Side-chain substitutions in a minibinder against DinB

The starting design is a helical minibinder of 89 residues, modeled with its first, second and fourth helices against the damage-inducible protein DinB from Heyndrickxia ginsengihumi. All structures and binding effects described here are computed estimates, and none has been tested by experiment.

Target sequence: MNELAKQLVRYHIWANQQLISHLKTLPSELFHTKVESVFPTLAETFGHIISVDYVWLSRINKEKPSKIQKWTFQTVAEVEKALSELKMKYKLMFQKEDDITRMVSYKNTKGELFTQTLFELIQHIVNHGTYHRGNLAAMIRQLGYQGTSTDYITFLRIQNS

Starting binder sequence: SRSFTEEEREALADLFKDYMDRAEARGIDEDKRVEEAIKRVEELSEEQKERLREKLRSAASSRSRRAEGISDEDVLLLMILYFDDLRNQ

Predicted complex (target, then binder):
């Protein structure tokens, strides 16, 4: 059953939305302020989360890359628009998917062929997002601001209430 | 004219964002609406699909935040058509 995979994706989207909502309350210039981290700005860090989601969804859905997809973001509002699109892509994927154990084949950037189950790829997407959301949280604190909770257990408590 | 232009894609992204914000504010169950929309897209004739794309092109050229003549259902159907186009390129 796809219910656990759907829960992971709902968490992933919720966690991104928590950070978008929080960033909207902060001075807009912080989005591009340099911080010593994996990526030098909040914009590049969040952009990486979003870009990786698009890459994996294109592999899962057998889509060709579109040149009109945004891989760099000037504002938090642009990230929010991309997240709305991604939310729909995830919904469409689950509406058409009846077996999360089906194998998905893809090539990495070196052209090497790999195969994983759909569920494994969903786990990767969510884990990758969680890793970089941790970077965003640390960067926000280095910039002198409080963060917001993106803990998985916080999401589960809200979902059950 | 089967492919969405960059201008059409940007207009659709704005319209869909507005749609999602209103839906979330009202607490509407989007999964059921998406399921119904997928079925409706499968039943649309090519003429009906072209009329939807014409509404989008008109909205894109007007730069209106609220695209007159384009309903919330139209926006959802257009998003599905756009993603189908990405799959068939």
């Amino acid at each position: 059953m796809n219910e656990l995979a759907k829960q992971l994706v709902r968490y992933h989207i919720w966690a991104n939305q928590q950070l978008i909502s929080h960033l909207k309350t902060l001075p807009s210039e912080l989005f591009h302020t340099k911080v010593e981290s994996v990526f030098p700005t909040l914009a590049e860090t969040f952009g990486h989360i979003i870009s990786v989601d698009y890459v994996w969804l294109s592999r899962i859905n057998k889509e060709k890359p579109s040149k009109i997809q945004k891989w760099t973001f000037q504002t938090v509002a642009e990230v929010e628009k991309a997240l709305s699109e991604l939310k729909m892509k995830y919904k469409l994927m689950f509406q058409k998917e009846d077996d999360i154990t089906r194998m998905v084949s893809y090539k990495n950037t070196k052209g090497e062929l790999f195969t994983q189950t759909l569920f494994e790829l969903i786990q990767h997407i969510v884990n990758h997002g969680t890793y970089h959301r941790g970077n965003l949280a640390a960067m926000i604190r280095q910039l002198g601001y409080q963060g917001t909770s993106t803990d998985y257990i916080t999401f589960l408590r809200i979902q059950n209430s | 004219s089967r492919s969405f232009t960059e201008e059409e894609r940007e207009a659709l992204a704005d319209l869909f964002k507005d749609y999602m914000d209103r839906a979330e504010a009202r607490g509407i169950d989007e999964d059921k609406r998406v399921e119904e929309a997928i079925k409706r897209v499968e039943e649309l004739s090519e003429e009906q699909k072209e009329r939807l794309r014409e509404k989008l092109r008109s909205a894109a050229s007007s730069r209106s935040r609220r695209a007159e003549g384009i309903s919330d259902e139209d926006v959802l159907l257009l998003m599905i058509l756009y993603f189908d186009d990405l799959r068939n390129q």

The binder lies mainly along one target helix, where the nonpolar Met88 and Leu92 are surrounded by charged and polar residues. Binder residues Phe16, Val34, Ile38, Leu76, Ile80 and Phe83 cover this nonpolar patch. Around it, binder Asp14, Lys17, Glu24, Asp31 and Asp84 form salt bridges with target Lys81, Glu80, Lys87, Lys91 and Lys96, respectively. The end of the binder's fourth helix meets a target loop containing Lys62, Glu63 and Lys64.

The first candidate changes binder Arg87 to Ser near the end of the fourth helix, where the arginine lies close to another positive charge, target Lys96. The substitution is predicted to be harmful, and the starting design is retained. Serine only grazes target Asn61, Lys62 and Glu63, and the backbone hydrogen bond between binder Leu86 and target Lys64 disappears. Removing a possible repulsion apparently does not make up for a looser hold on the loop.

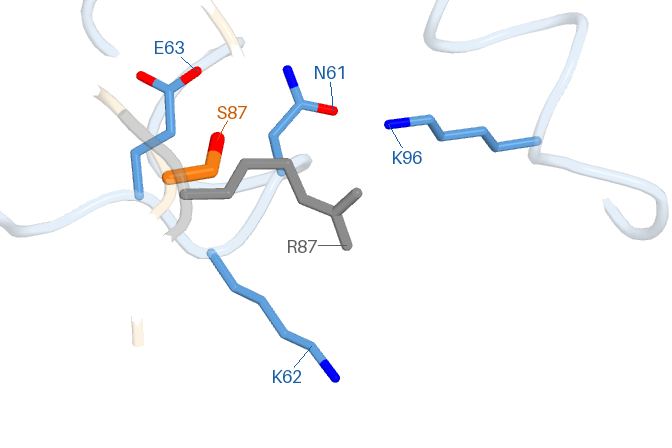
Arg87 to Ser, with the old side chain in gray, the new one in orange, and target Asn61, Lys62, Glu63 and Lys96 in blue. These views use one predicted model apiece and draw its polar contacts as dashes; some don't hold up in repeat predictions, and the text doesn't count them.

In the binder's first helix, the next candidate changes Met20 to Gln, replacing a side chain that rests against target Lys87. Predicted binding is improved, and this becomes the best design so far. The glutamine sits against target Ser84 and hydrogen bonds to it, while binder Glu30 gains contact with target Lys91. An amide of similar length to methionine probably suits this polar border because it can pair with the serine hydroxyl.

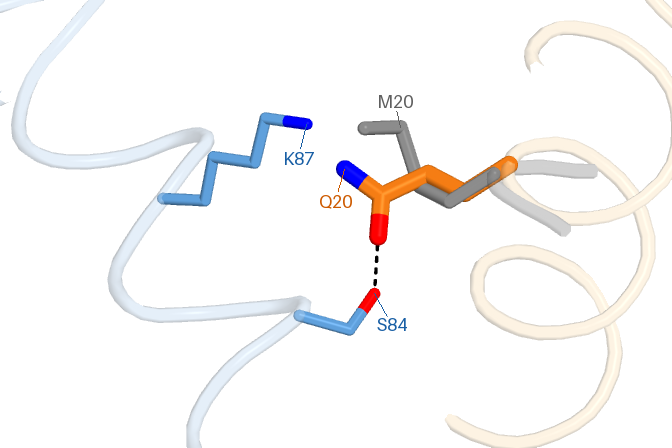
Met20 to Gln, shown with target Ser84 and Lys87.

With Gln20 in place, binder Tyr82 to Phe removes the hydroxyl from a fourth-helix residue that only brushes target Glu85. The calculation disfavors it, so tyrosine stays. Phenylalanine is just as marginal a partner for Glu85, and binder Arg87 gains contact with target Lys96. These contacts do not explain the loss.

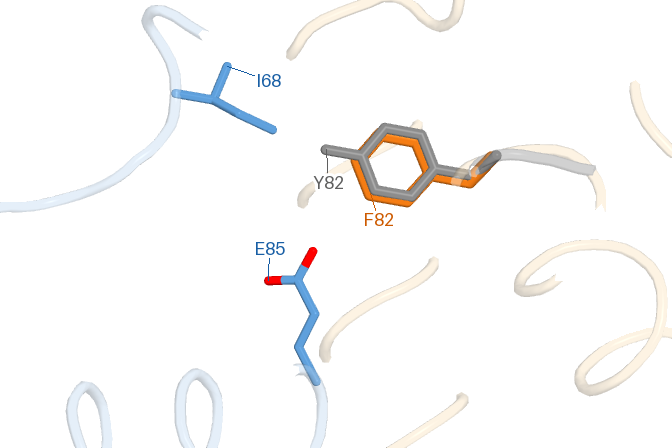
Tyr82 to Phe, shown with target Ile68 and Glu85.

Binder Asp14 to Tyr replaces the first-helix carboxylate that pairs with target Lys81. Predicted binding is greatly reduced, and the substitution is dropped. The binder can no longer be placed reliably on the target, so there are no new contacts to interpret. Loss of the salt bridge, the bulk of the ring, or both may be responsible.

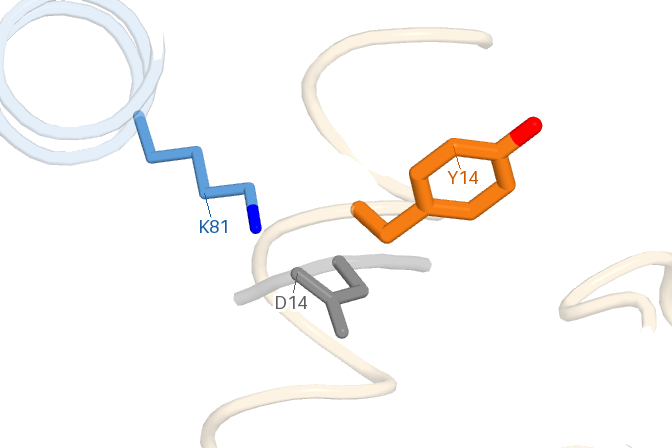
Asp14 to Tyr, shown with target Lys81.

The next substitution is binder Leu86 to Glu, in the fourth helix. The leucine leans on target Glu63, and its backbone hydrogen bonds to that of target Lys64. The change is predicted to be harmful and is not kept. Glutamate forms a salt bridge with target Lys89, but it also lies near the negative charges of target Glu63 and Glu85. The backbone bond is lost, as is the contact of binder Ile80 with target Leu92. Together these costs probably outweigh the new charge pair.

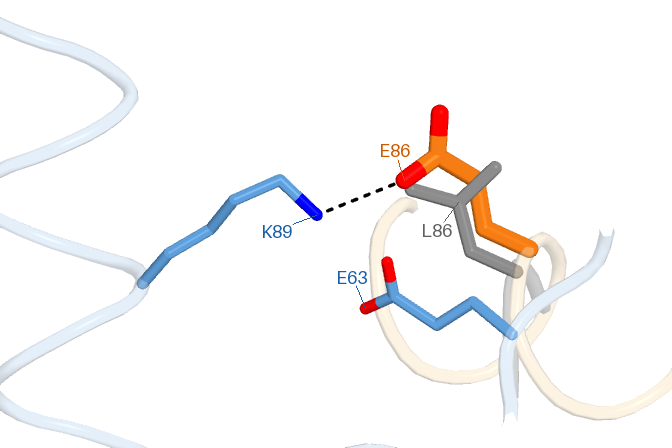
Leu86 to Glu, shown with target Glu63 and Lys89.

Binder Tyr82 to Glu returns to the ring that skims target Glu85. Predicted binding is essentially unchanged, and the best design so far keeps its tyrosine. The new carboxylate sits near the like charge of Glu85, and the surrounding packing shifts: binder Met79 reaches target Met88 as binder Leu76 and Phe83 leave it. Gains and losses may cancel. Since glutamate is tolerated here and phenylalanine is not, a polar tip may matter more than the ring.

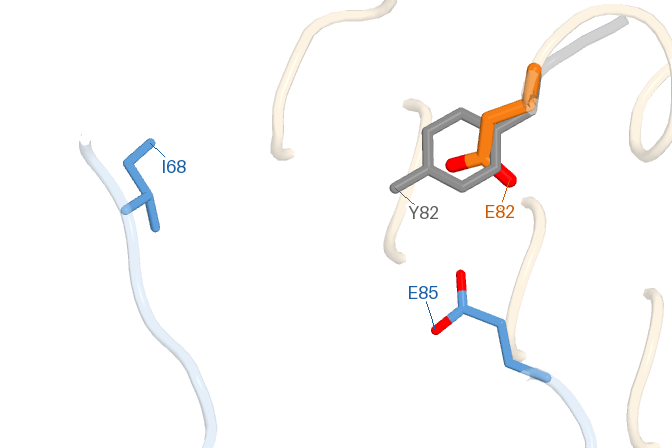
Tyr82 to Glu, shown with target Ile68 and Glu85.

Another candidate changes binder Arg87 to Tyr. In the best design so far, this arginine lies against target Asn61 and Glu63, still close to Lys96. The substitution is strongly disfavored by the calculation, and arginine remains. Tyrosine hydrogen bonds to Asn61 and touches Lys96, but it gives up Glu63, and binder Ile80 parts from target Leu92. Taken with the serine result, this suggests that a long, flexible, positive side chain suits the space beside Glu63.

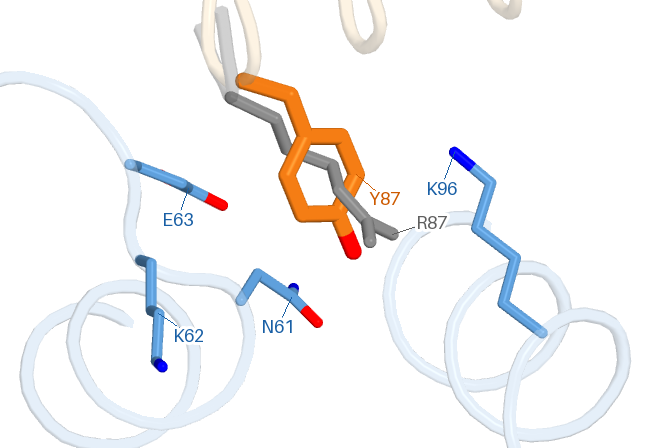
Arg87 to Tyr, shown with target Asn61, Lys62, Glu63 and Lys96.

Binder Lys17 to Ala shortens a first-helix side chain that runs along target Glu80 and Lys81 and forms a salt bridge with Glu80. This is predicted to be very harmful, so lysine is retained. Alanine makes only faint contact with target Lys81 and Ser84. Lysine likely contributes through both its charged tip and its hydrocarbon stem, and alanine replaces neither.

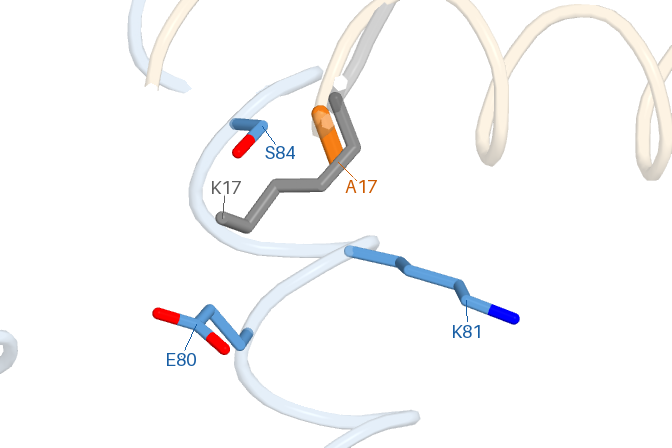
Lys17 to Ala, shown with target Glu80, Lys81 and Ser84.

At the center of the interface, binder Phe83 to Leu replaces a fourth-helix ring that contacts target Glu85, Met88, Lys89 and Leu92. The calculation favors this candidate, and Leu83 is carried forward with Gln20. Leucine keeps Met88, Lys89 and Leu92 as neighbors but leaves Glu85. Binder Met79 now touches target Met88, binder Asp85 gains a backbone hydrogen bond with target Lys64, and binder Arg87 hydrogen bonds to target Asn61. The smaller nonpolar side chain may let the whole helix settle more snugly while still covering the patch.

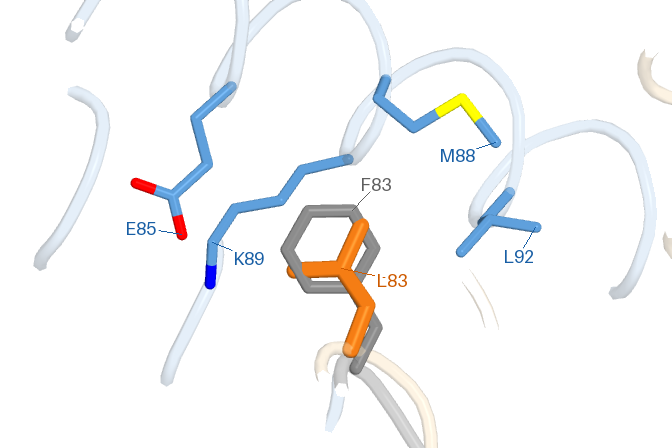
Phe83 to Leu, shown with target Glu85, Met88, Lys89 and Leu92.

Gln89 to Arg alters the binder's C-terminal residue, which has no consistent target partner in the best design so far. The substitution is predicted to be harmless but brings no gain, and it is not adopted. Arginine finds no lasting contact either, which probably explains why the added charge matters so little.

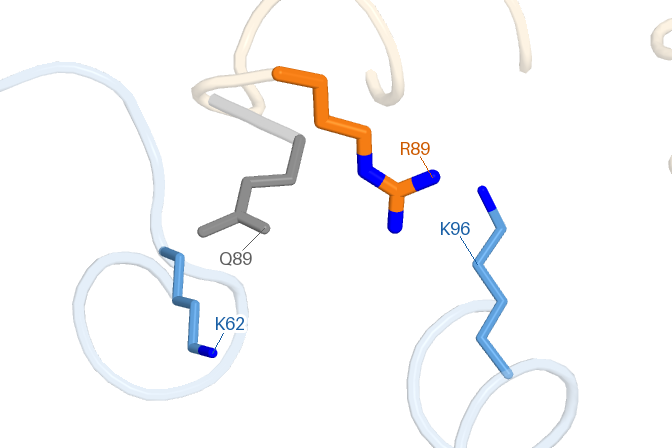
Gln89 to Arg, shown with target Lys62 and Lys96.

Binder Leu86 to Glu is now tried alongside Leu83, in a design where Leu86 still touches target Glu63 and shares a backbone hydrogen bond with target Lys64. Predicted binding is sharply reduced, and leucine stays. Glutamate again pairs with target Lys89 while approaching the acidic Glu63 and Glu85. Its backbone bond to the loop is lost, along with those from binder Asp85 to target Lys64 and binder Asn88 to target Lys62. The penalty may be larger here because this design has more loop contacts to lose.

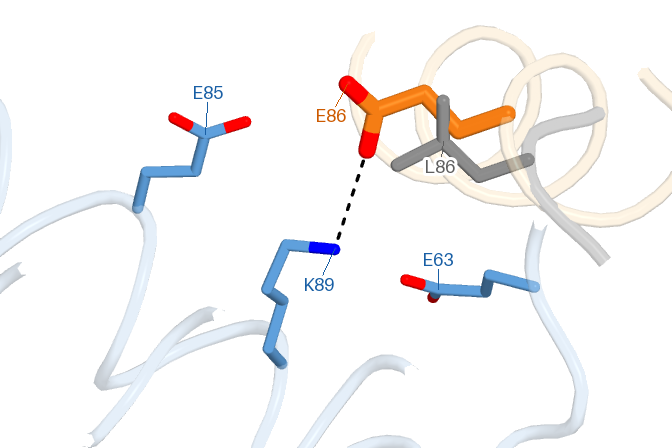
Leu86 to Glu, shown with target Glu63, Glu85 and Lys89.

Binder Leu86 to Asn swaps the same leucine beside target Glu63 for a neutral, polar residue of similar size. This candidate is disfavored by the calculation and set aside. Asparagine preserves the backbone bond with target Lys64 but no longer rests on Glu63, and binder Arg87 loses its hydrogen bond to target Asn61. The backbone bond alone thus seems insufficient, implying a role for leucine's own packing.

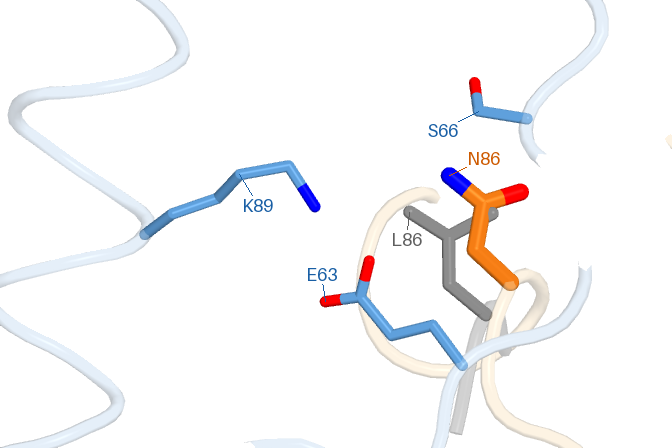
Leu86 to Asn, shown with target Glu63, Ser66 and Lys89.

Binder Leu86 to Trp puts a large aromatic group in place of the leucine that meets target Glu63 and Lys64. It is predicted to be very harmful and is discarded. Tryptophan contacts target Glu63 and Lys89, yet the hydrogen bonds linking binder residues 85 to 88 with target Asn61, Lys62 and Lys64 are lost. The ring probably needs too much room for the binder's backbone to stay close to the loop.

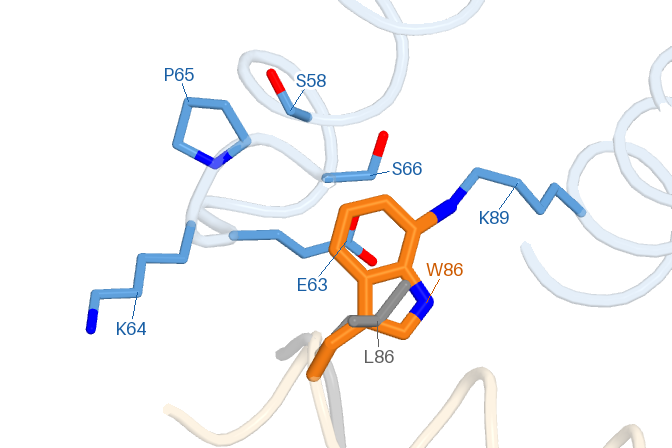
Leu86 to Trp, shown with target Ser58, Glu63, Lys64, Pro65, Ser66 and Lys89.

In the binder's second helix, Ile38 to Thr replaces a side chain nestled against target Leu92 and Gln95. Predicted binding is about the same, so isoleucine is retained. Threonine leaves Leu92 and hydrogen bonds to Gln95, apparently an even trade of nonpolar packing for a polar interaction.

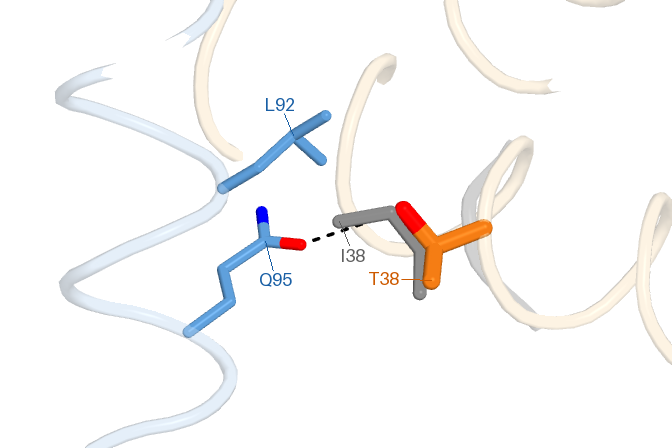
Ile38 to Thr, shown with target Leu92 and Gln95.

Binder Ala13 to Leu enlarges a first-helix residue that scarcely reaches target Lys81. The substitution is predicted to be helpful and joins Gln20 and Leu83 in the best design so far. Leucine lies against target Lys81 and Glu85, and binder Arg9 forms a salt bridge with Glu85. Some contacts lapse, including that of binder Leu76 with target Met88. The likely benefit is that leucine fills space along the hydrocarbon stems of these charged residues while leaving their tips free to pair.

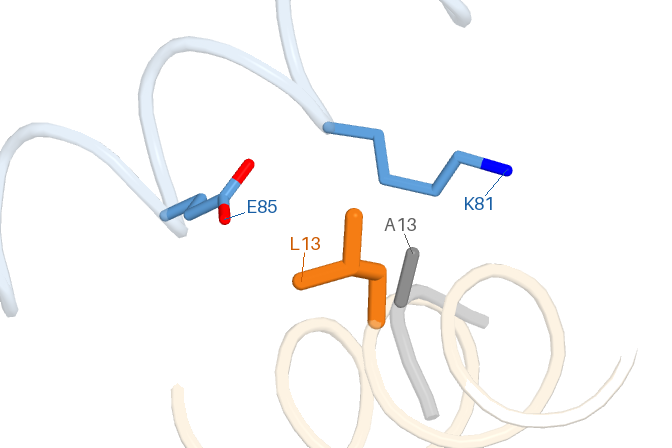
Ala13 to Leu, shown with target Lys81 and Glu85.

Binder Glu35 to Lys reverses the charge of a second-helix residue that is now only in light contact with target Gln95. The calculation shows no clear preference, and glutamate stays. Lysine rests against Gln95, which also gains a backbone hydrogen bond with binder Asp31. These contacts at the rim may be too exposed to add much.

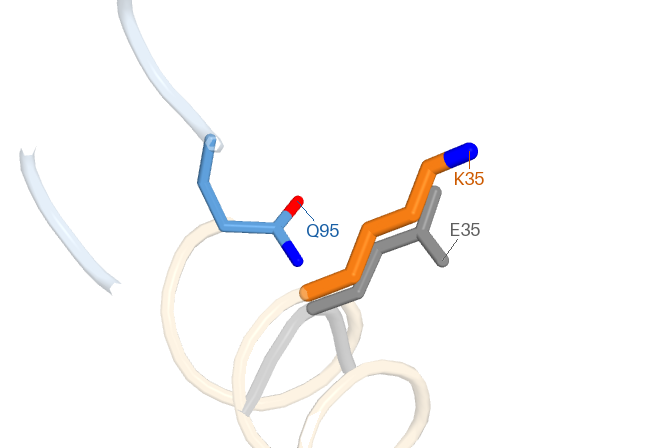
Glu35 to Lys, shown with target Gln95.

The best design overall combines Ala13 to Leu, Met20 to Gln and Phe83 to Leu. Its predicted binding is greatly improved over the starting design, and its interface is modeled with confidence.

Final binder sequence: SRSFTEEEREALLDLFKDYQDRAEARGIDEDKRVEEAIKRVEELSEEQKERLREKLRSAASSRSRRAEGISDEDVLLLMILYLDDLRNQ

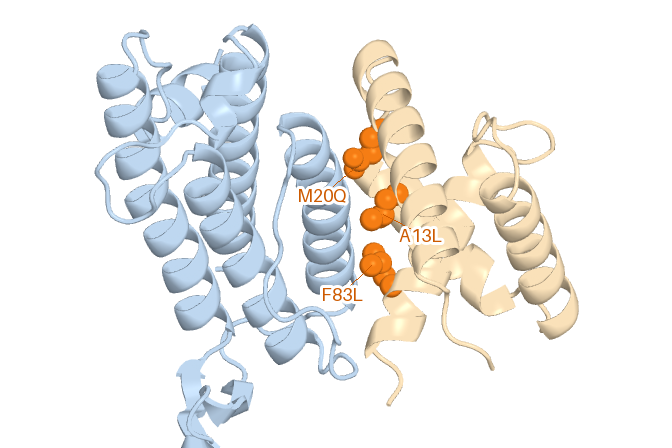
The final complex, with the target in pale blue, the binder in pale orange, and the side chains that differ from the start as orange spheres.

Against this target, the predictions favor a nonpolar center with closely matched polar partners around it. In the final model, binder Phe16, Val34, Ile38, Met79, Ile80 and Leu83 cover target Met88 and Leu92, with leucine preferred to phenylalanine at position 83. Along the binder's first helix, the favored residues are leucine at 13 against target Lys81 and Glu85, aspartate at 14 for target Lys81, lysine at 17 for target Glu80, and glutamine at 20 for target Ser84. Beside the target loop, the predictions favor binder Leu86, which combines side-chain packing with a backbone hydrogen bond, and binder Arg87, despite the nearby positive charge.

The changes to avoid, according to the calculation, are those that remove the salt bridges at binder positions 14 and 17, put an acidic, polar or bulky residue at 86, replace Arg87 with serine or tyrosine, or reduce Tyr82 to phenylalanine. That tyrosine hydrogen bonds to target Glu85 in the final model. Binder positions 35, 38 and 89 tolerate the substitutions tried, with no predicted gain.